Client: The target is an SCP2 sterol-binding domain-containing protein from Actinomycetota.

Target sequence: MDLQYIKHYIAALPAMAQPHQEKIRGRDGTIKLAVGEAGTYMVTLRDGVVATEEGDGSADVTVRMSPQDFTKLTNGTLNVLAAAALGRIRFEGDMSLLIQLRAAFEG

Starting minibinder: NLIDSFYSLSAKEAIELLREALERAENDIEAAIYAQAIFKSYPETGDKEFIEFLAEFFKEKGQEEAYEFYKELLERQ

Here is the predicted structure of the unmutated complex.
């Protein structure tokens, strides 16, 4: 059940990013979301358009977290600083894409 | 890259860098990226004073889970 929520949320990322297309435009890249038992997802940014699919491939940046922490992140109850400090969320690669995506979805 | 240079930091230098990074961060993701980089340097130092600083830091932030984690590390010595 929690796993289906996570799949649904990730599948909705393209729509959630659409209002922010101008902020994303010109910043192409691939983000790998490894969400434990919920699976691994590839998020592609191309010309301001966000696409997602299940998969485990090469990425510019990788974010790893548990399904529980991902759910907390999506509903605003996760303290990302504390989670990173505990090693529960891990970032590798070109983190600038994450900062831009965060800004697009925070607005 | 930036993370590789953190291995040369003393615990005191890392604490000051963490404070500066948190003050400059524009959002919580940027802050977490800095925190992760600094914290990846610390398990190898094993400094009890630094662990105590982290416990107090998270207590003041109201972050119960992080506070309890570092508090338990202190109790194990």
């Amino acid at each position: 059940m929690d796993l289906q929520y996570i799949k649904h949320y990730i599948a909705a990322l393209p729509a959630m990013a659409q209002p922010h297309q101008e902020k994303i435009r010109g910043r192409d890249g691939t983000i790998k979301l490894a969400v434990g038992e919920a699976g691994t997802y590839m998020v592609t940014l191309r010309d301001g358009v966000v696409a997602t699919e299940e998969g485990d491939g090469s990425a510019d940046v990788t974010v790893r977290m548990s399904p529980q922490d991902f759910t907390k992140l999506t509903n605003g109850t996760l303290n990302v600083l504390a989670a990173a400090a505990l090693g529960r969320i891990r970032f590798e690669g070109d983190m600038s894409l994450l900062i831009q995506l965060r800004a697009a979805f925070e607005g | 890259n930036l993370i590789d240079s953190f291995y040369s930091l003393s615990a005191k230098e890392a604490i000051e860098l963490l404070r500066e990074a948190l003050e400059r961060a524009e959002n919580d993701i940027e802050a977490a990226i800095y925190a992760q980089a600094i914290f990846k340097s610390y398990p190898e130092t094993g400094d009890k004073e630094f662990i105590e600083f982290l416990a107090e830091f998270f207590k003041e932030k109201g972050q119960e889970e992080a506070y309890e984690f570092y508090k338990e590390l202190l109790e194990r010595q």

Consultant: Every structure and binding outcome here is computed rather than measured.

Client: The first mutant makes Ala35→Leu, Gln36→Ile and Ala66→Asp in the binder. Ala35 grazes target Leu81, Gln36 lies against target Arg90 and Phe91 and hydrogen-bonds to the Phe91 backbone, and Ala66 touches target Leu86. True or false: this strengthens binding.

Consultant: False; predicted binding gets weaker, and no reliable complex emerges. Isoleucine's side chain cannot hydrogen-bond, and aspartate puts charge beside a leucine, but either explanation is tentative with three edits at once. The starting design remains the baseline.

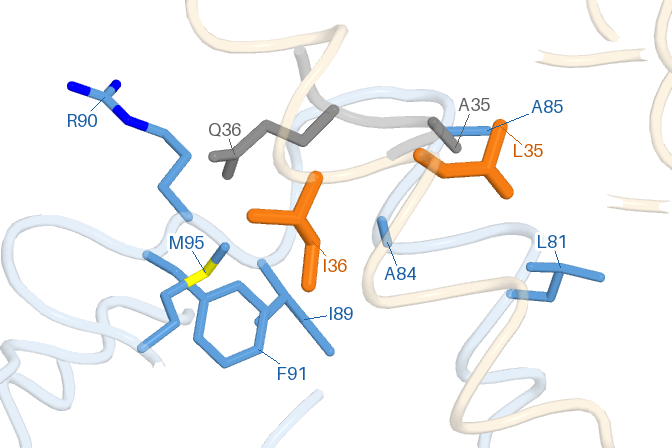
Binder edits Gln36→Ile and Ala35→Leu near target Leu81, Arg90 and Phe91, with old side chains gray, new ones orange and target residues blue. These views use one predicted model apiece and draw its polar contacts as dashes; the text counts only contacts that most of the models share.

Client: Binder Phe39, in helix 2, rests on target Ala85. Compared with the baseline, does Phe39→Arg improve binding?

Consultant: Yes, predicted binding improves, and this becomes the baseline. Arg39 hydrogen-bonds to the backbone of target Ala85, near the end of a helix. Exposed carbonyls there probably suit a long, positive hydrogen-bond donor. Packing shifts too: binder Ile51 picks up target Leu86, while binder Phe57 leaves target Leu81.

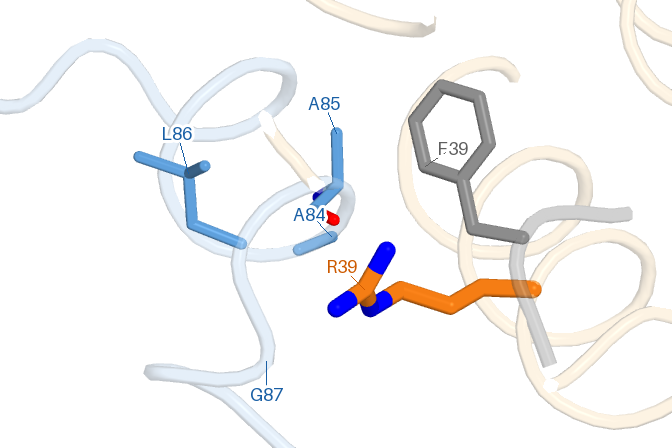
Phe39→Arg beside target Ala84, Ala85, Leu86 and Gly87.

Client: Do Arg39→Tyr, Phe69→Asn and Leu73→Ile together tighten or loosen the complex? Arg39 has that backbone bond, and in binder helix 4, Phe69 touches target Asn79 and Leu73 touches target Leu86.

Consultant: They loosen the modelled complex. Tyr39 only brushes target Ala85, Asn69 finds no lasting partner, and Ile73 keeps the Leu86 contact. Losing the hydrogen bond or the Phe69 ring could each contribute.

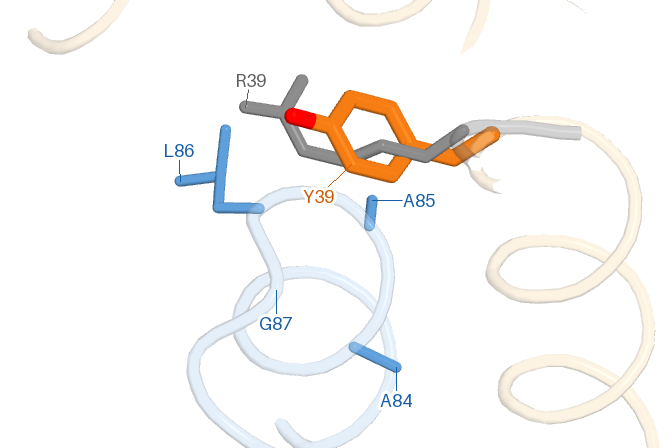
Arg39→Tyr beside target Ala84, Ala85, Leu86 and Gly87.

Client: I'm deciding whether to order Arg39→Glu, which alone replaces the donor to target Ala85. Does it bind better or worse?

Consultant: Much worse in the prediction, with no dependable binding pose. Glutamate cannot donate that bond, and its negative charge is probably unwelcome among backbone carbonyls.

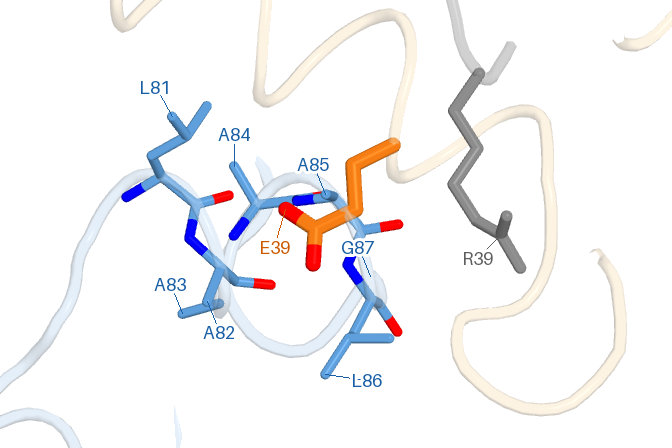
Arg39→Glu, laid onto the baseline's pose, near target Ala84, Ala85 and Leu86.

Client: Binder Ala32, in helix 2, sits against target Val80 and Phe91. Is Ala32→Leu an upgrade or a downgrade?

Consultant: A large predicted downgrade; the binder has no convincing placement. Leucine is hydrophobic like those partners, so the likely problem is size, with room for little more than a methyl group.

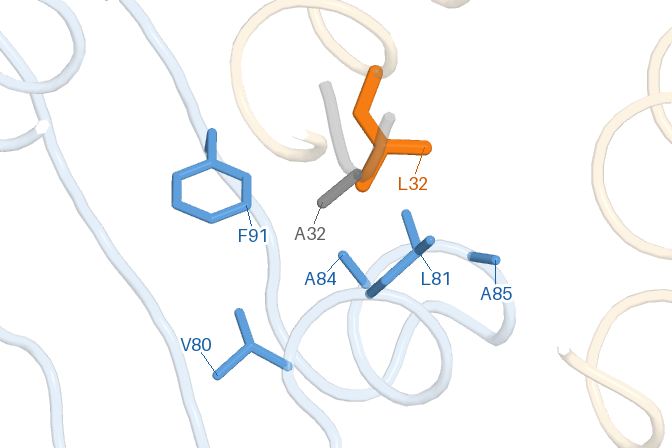
Ala32→Leu among target Val80, Leu81, Ala84, Ala85 and Phe91.

Client: Is the mutant with Ala35→Ser, Asp47→Val and Leu73→Thr a stronger binder? Ala35 now touches target Ala85, while Asp47, in helix 3, and Leu73 both meet target Leu86.

Consultant: No, it's predicted to be weaker. Ser35 still touches Ala85, but Val47 has no consistent contact, Thr73 hardly reaches Leu86, and binder Ile51 loses Leu86 too. Thinner hydrophobic cover for that target leucine may be the cost, though no edit is isolated.

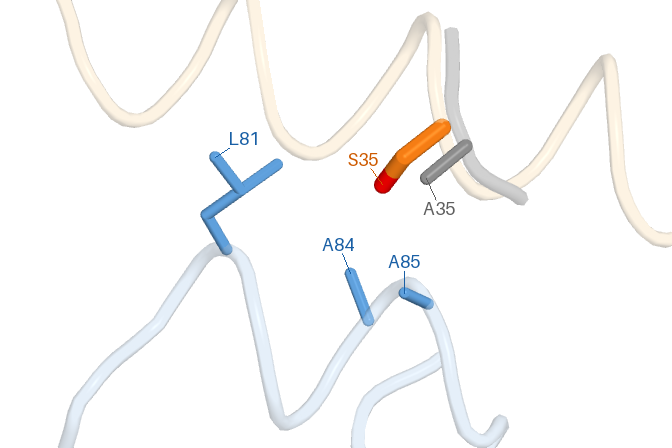
Ala35→Ser beside target Leu81, Ala84 and Ala85.

Client: Binder Ile29 leans on target Arg102, and Gln36 holds the target strand at Arg90 and Phe91. True or false: Ile29→Lys with Gln36→Tyr strengthens binding.

Consultant: False; predicted binding gets much weaker, and the docking is uncertain. Lysine could repel Arg102, tyrosine could crowd the strand, or both.

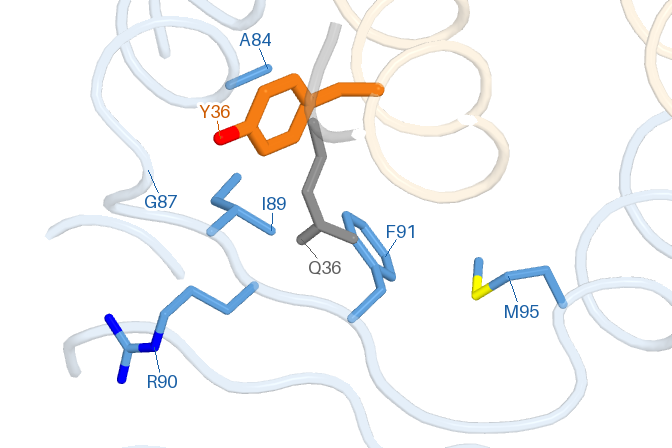
Gln36→Tyr near target Ile89, Arg90, Phe91 and Met95.

Client: Against the baseline, do Ala32→Thr, Lys40→Arg and Phe58→His improve binding? Ala32 contacts target Val80 and Phe91, Lys40 skims Phe91, and Phe58, in helix 3, rests on target Leu81.

Consultant: No, predicted binding declines sharply, leaving no trustworthy pose. Threonine and histidine both bring polarity to hydrophobic contacts, and threonine adds bulk, but this mutant cannot apportion the blame.

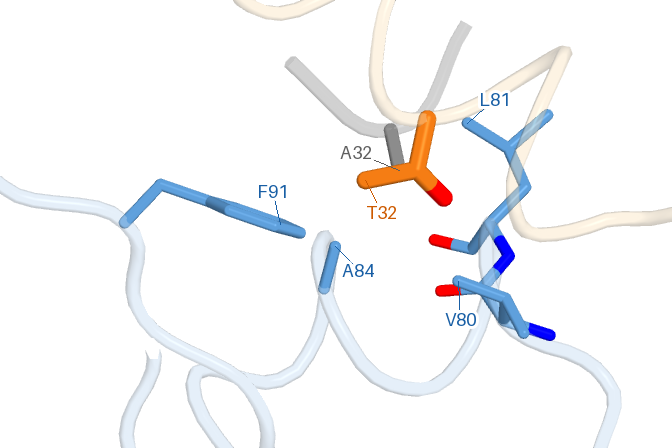
Ala32→Thr among target Val80, Leu81, Ala84 and Phe91.

Client: Do Glu30→Gln, Gln36→Asp and Ile51→Leu tighten or loosen the complex? Glu30 has no regular target partner, Gln36 bonds to the target's Phe91 backbone, and Ile51 touches target Leu86.

Consultant: They tighten the modelled complex greatly, and all three enter the baseline. Gln30 grazes target Ile99, Leu51 keeps Leu86, and Asp36 retains glutamine's contacts. Binder Lys40 gains its own hydrogen bond to the Phe91 backbone, and binder Arg39 reaches target Gly87. Short, negative aspartate may fit well beside target Arg90, but the credit so far belongs to the trio.

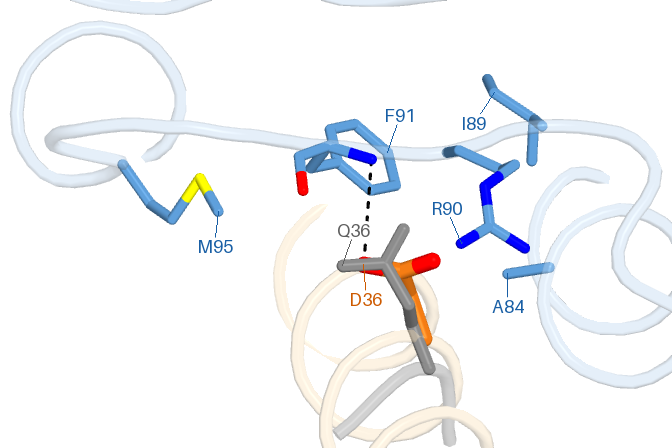
Gln36→Asp near target Ile89, Arg90, Phe91 and Met95.

Client: Suppose I order Ala32→Thr alone, changing the methyl that faces target Val80 and Phe91. Better or worse?

Consultant: Far worse; predicted binding drops and no credible complex forms. Both threonine and leucine now cause large losses on their own, which suggests a space too tight for larger side chains, polar or not.

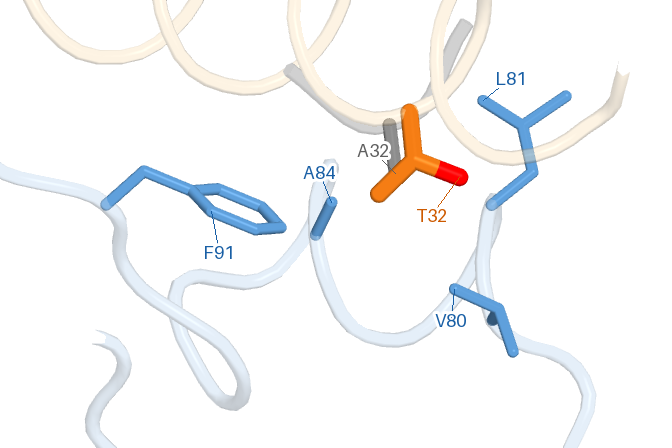
Ala32→Thr facing target Val80, Leu81, Ala84 and Phe91.

Client: Binder Asp36 contacts target Arg90 and bonds to the Phe91 backbone. Is Asp36→Gln by itself an upgrade or a downgrade?

Consultant: A large predicted downgrade. Gln36 makes the same contacts, but binder Lys40 loses its bond to Phe91, and binder Arg39 packs less against target Ala85. This isolates aspartate's value: it may hold Lys40 in position, as well as complementing the charge of target Arg90.

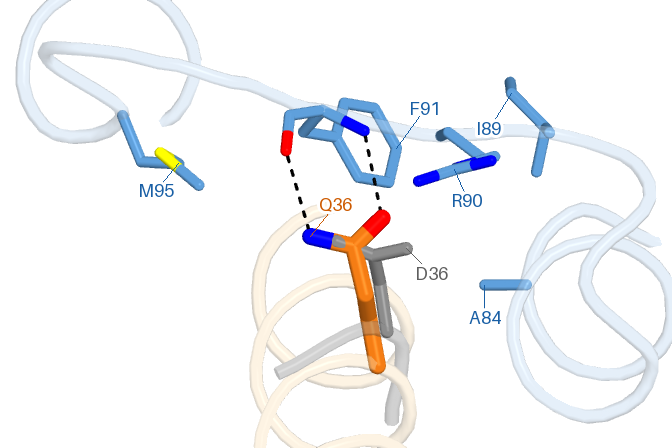
Asp36→Gln near target Ile89, Arg90, Phe91 and Met95.

Client: Is the mutant with Ile3→Ala and Asp47→Val a stronger binder? Ile3, in the binder's opening loop, has no stable target contact, and Asp47 touches target Leu86.

Consultant: Yes, it's predicted to be stronger, and both edits join the baseline. Ala3 stays off the target, Val47 packs against Leu86, and binder Arg39 moves its backbone bond from target Ala85 to Ala84. Valine plausibly suits a leucine better than a charged group does. However, it missed that contact in the earlier mutant with Ser35 and Thr73, so context seems to matter, and Ala3 may contribute.

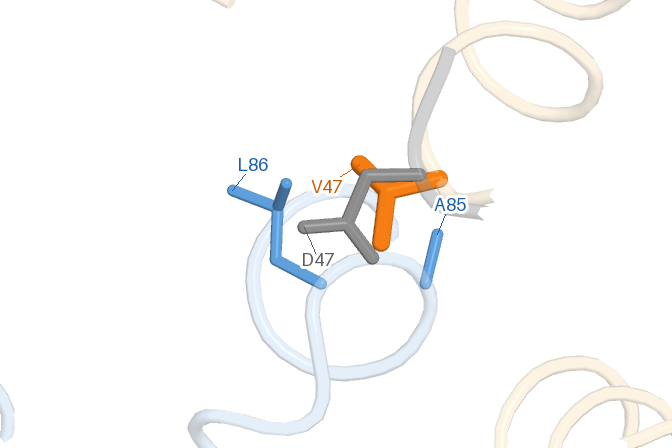
Asp47→Val beside target Ala85 and Leu86.

Client: True or false: Ile29→Val, Asp36→Gln and Tyr70→Met strengthen binding. Ile29 touches target Val80 and Arg102, Asp36 holds the target strand, and Tyr70, in helix 4, hydrogen-bonds to target Asn79 and the Ala82 backbone.

Consultant: False; predicted binding gets far weaker. Val29 trades Val80 for target Leu98, Gln36 keeps Phe91 but loses Arg90, and Met70 touches Ala82 without either hydrogen bond. Binder Lys40 also releases Phe91. The missing polar anchors probably add up.

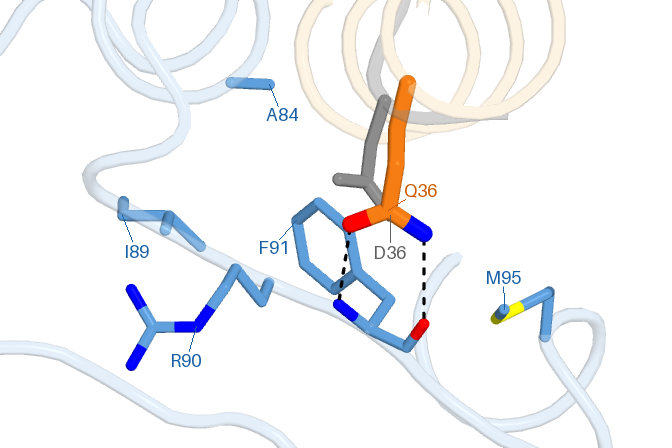
Asp36→Gln close to target Ala84, Arg90 and Phe91.

Client: Take Ile29→Val and Asp36→Gln, at those same contacts, with Glu75→Lys, where the glutamate makes no lasting target contact. Does binding improve over the baseline?

Consultant: No, predicted binding declines steeply. Lys75 stays unengaged, Gln36 keeps aspartate's contacts, and Val29 meets target Leu98, Ile99 and Arg102 but not Val80. The Lys40 bond goes again. Tyr70 is intact here, so a large loss evidently doesn't require changing it.

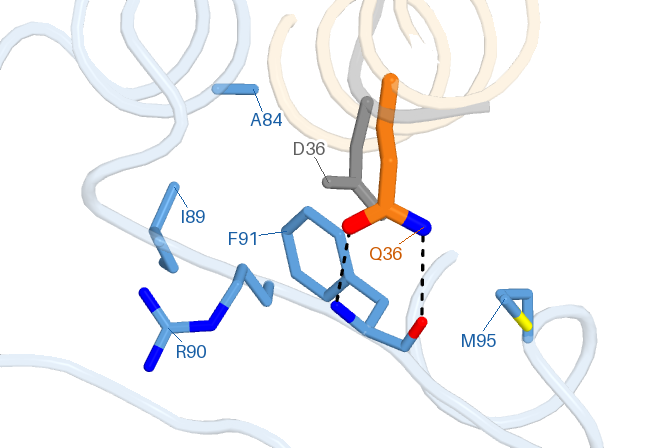
Asp36→Gln alongside target Ile89, Arg90 and Phe91.

Client: On the current baseline, does Asp36→Gln alone, against target Arg90 and Phe91, tighten or loosen the complex?

Consultant: It loosens the modelled complex, plainly though less than before. Gln36 preserves the direct contacts, yet binder Lys40 loses its Phe91 bond and binder Asp28 leaves target Val80. Aspartate again appears to help partly through its neighbors.

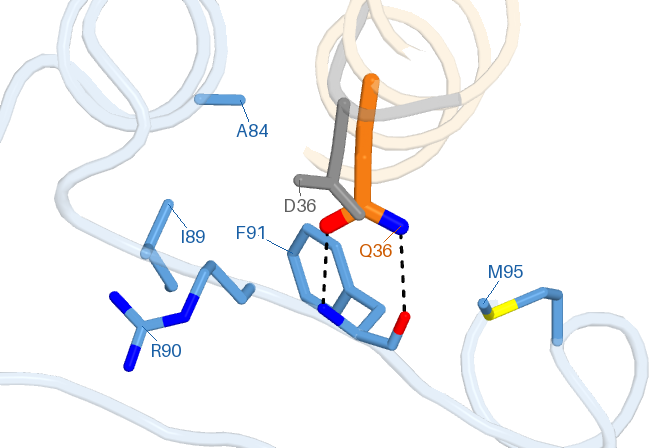
Asp36→Gln with target Ala84, Arg90, Phe91 and Met95.

Client: I could order Ser10→Thr with Ile29→Val and Asp36→Gln. Ser10, in helix 1, has no steady partner on the target; Ile29 meets target Val80 and Arg102, and Asp36 the strand. Better or worse?

Consultant: Much worse, by prediction. Thr10 adds no contact, Val29 swaps Val80 for target Leu98, and Gln36 stays on the strand. Binder Arg39, Lys40 and Leu51 each lose an interaction, which suggests a slightly different seating.

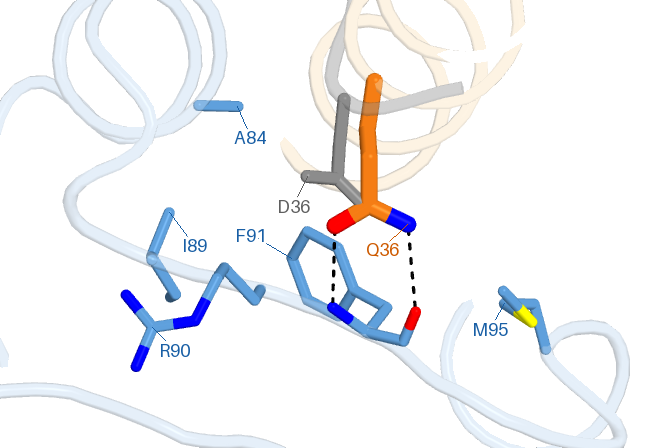
Asp36→Gln by target Ile89, Arg90, Phe91 and Met95.

Client: And just Ile29→Val with Asp36→Gln, changing the contacts at target Val80, Arg102 and the strand: upgrade or downgrade?

Consultant: A large predicted downgrade. Val29 again reaches target Leu98 instead of Val80, Gln36 loses Arg90, and the Lys40 bond disappears. Since Asp36→Gln alone costs less on this baseline, isoleucine's extra carbon probably helps, at least when position 36 is glutamine.

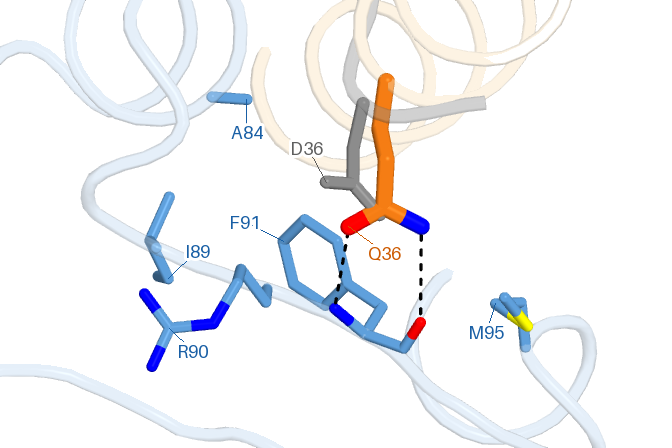
Asp36→Gln next to target Arg90, Phe91 and Met95.

Client: Is Asp36→Gln with Tyr67→Glu a stronger binder? Asp36 holds target Arg90 and Phe91, while Tyr67, in helix 4, has no persistent target contact.

Consultant: No, it's predicted to be weaker. Glu67 finds no partner and Gln36 keeps the strand contacts. Binder Asp28 and Ile29 leave target Val80, and binder Arg39 leaves target Gly87. The drop resembles that from Asp36→Gln alone, so Glu67 may matter little.

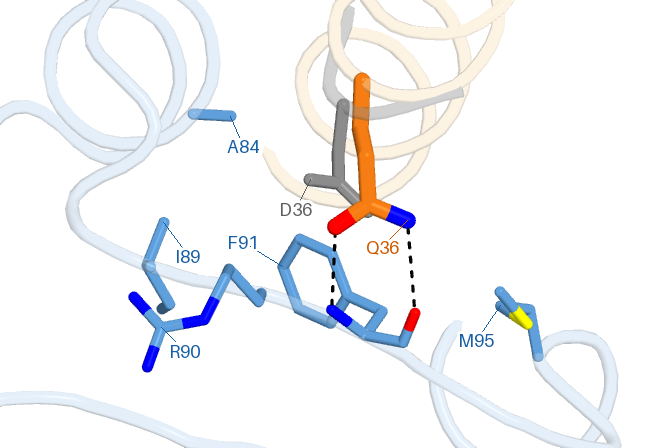
Asp36→Gln near target Ala84, Ile89, Arg90 and Phe91.

Client: Which design is best overall?

Consultant: The baseline carrying Ile3→Ala, Glu30→Gln, Gln36→Asp, Phe39→Arg, Asp47→Val and Ile51→Leu. It has a confidently modelled interface and is predicted to bind far better than the start.

Its sequence: NLADSFYSLSAKEAIELLREALERAENDIQAAIYADAIRKSYPETGVKEFLEFLAEFFKEKGQEEAYEFYKELLERQ

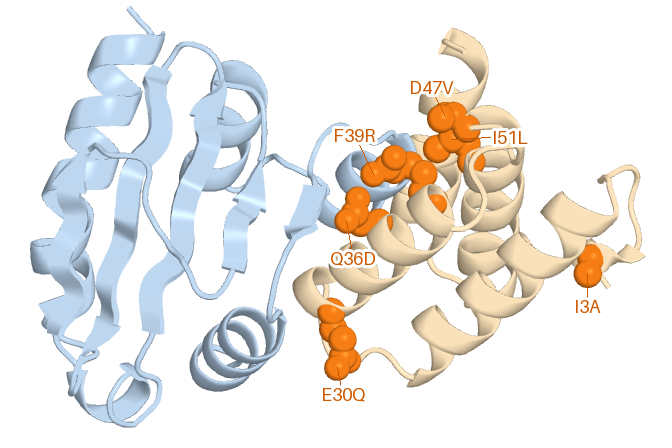
The whole final complex, with the target pale blue, the binder pale orange and side chains that differ from the start as orange spheres.

Client: So what does this target want from a binder?

Consultant: The predictions favor a close-fitting helix 2 with a hydrophobic stretch and well-placed polar anchors. Binder position 32 needs a tiny side chain, alanine, against target Val80 and Phe91. Around it, binder Ile29 covers target Val80 and Arg102, Ile33 covers target Phe91, Met95 and Ile99, and Asp28 forms a salt bridge with Arg102.

The favored anchors are a short, acidic Asp36 and its neighbor Lys40, both bonding to the target's Phe91 backbone, and a long, positive Arg39 bonding to the backbone around target Ala84 and Ala85. The clearest evidence is at positions 32, 36 and 39, where single edits isolate the effect.

With less direct support, the models favor hydrophobic cover for the target's leucines: binder Val47 and Leu51 on Leu86, and Leu22, Leu54 and Phe58 on Leu81. Binder Phe69 and Tyr70 meet target Asn79 and Ala82, with the tyrosine supplying hydrogen bonds.

The predictions argue against enlarging position 32, putting an acid at 39, or returning 36 to glutamine, especially together with shortening Ile29.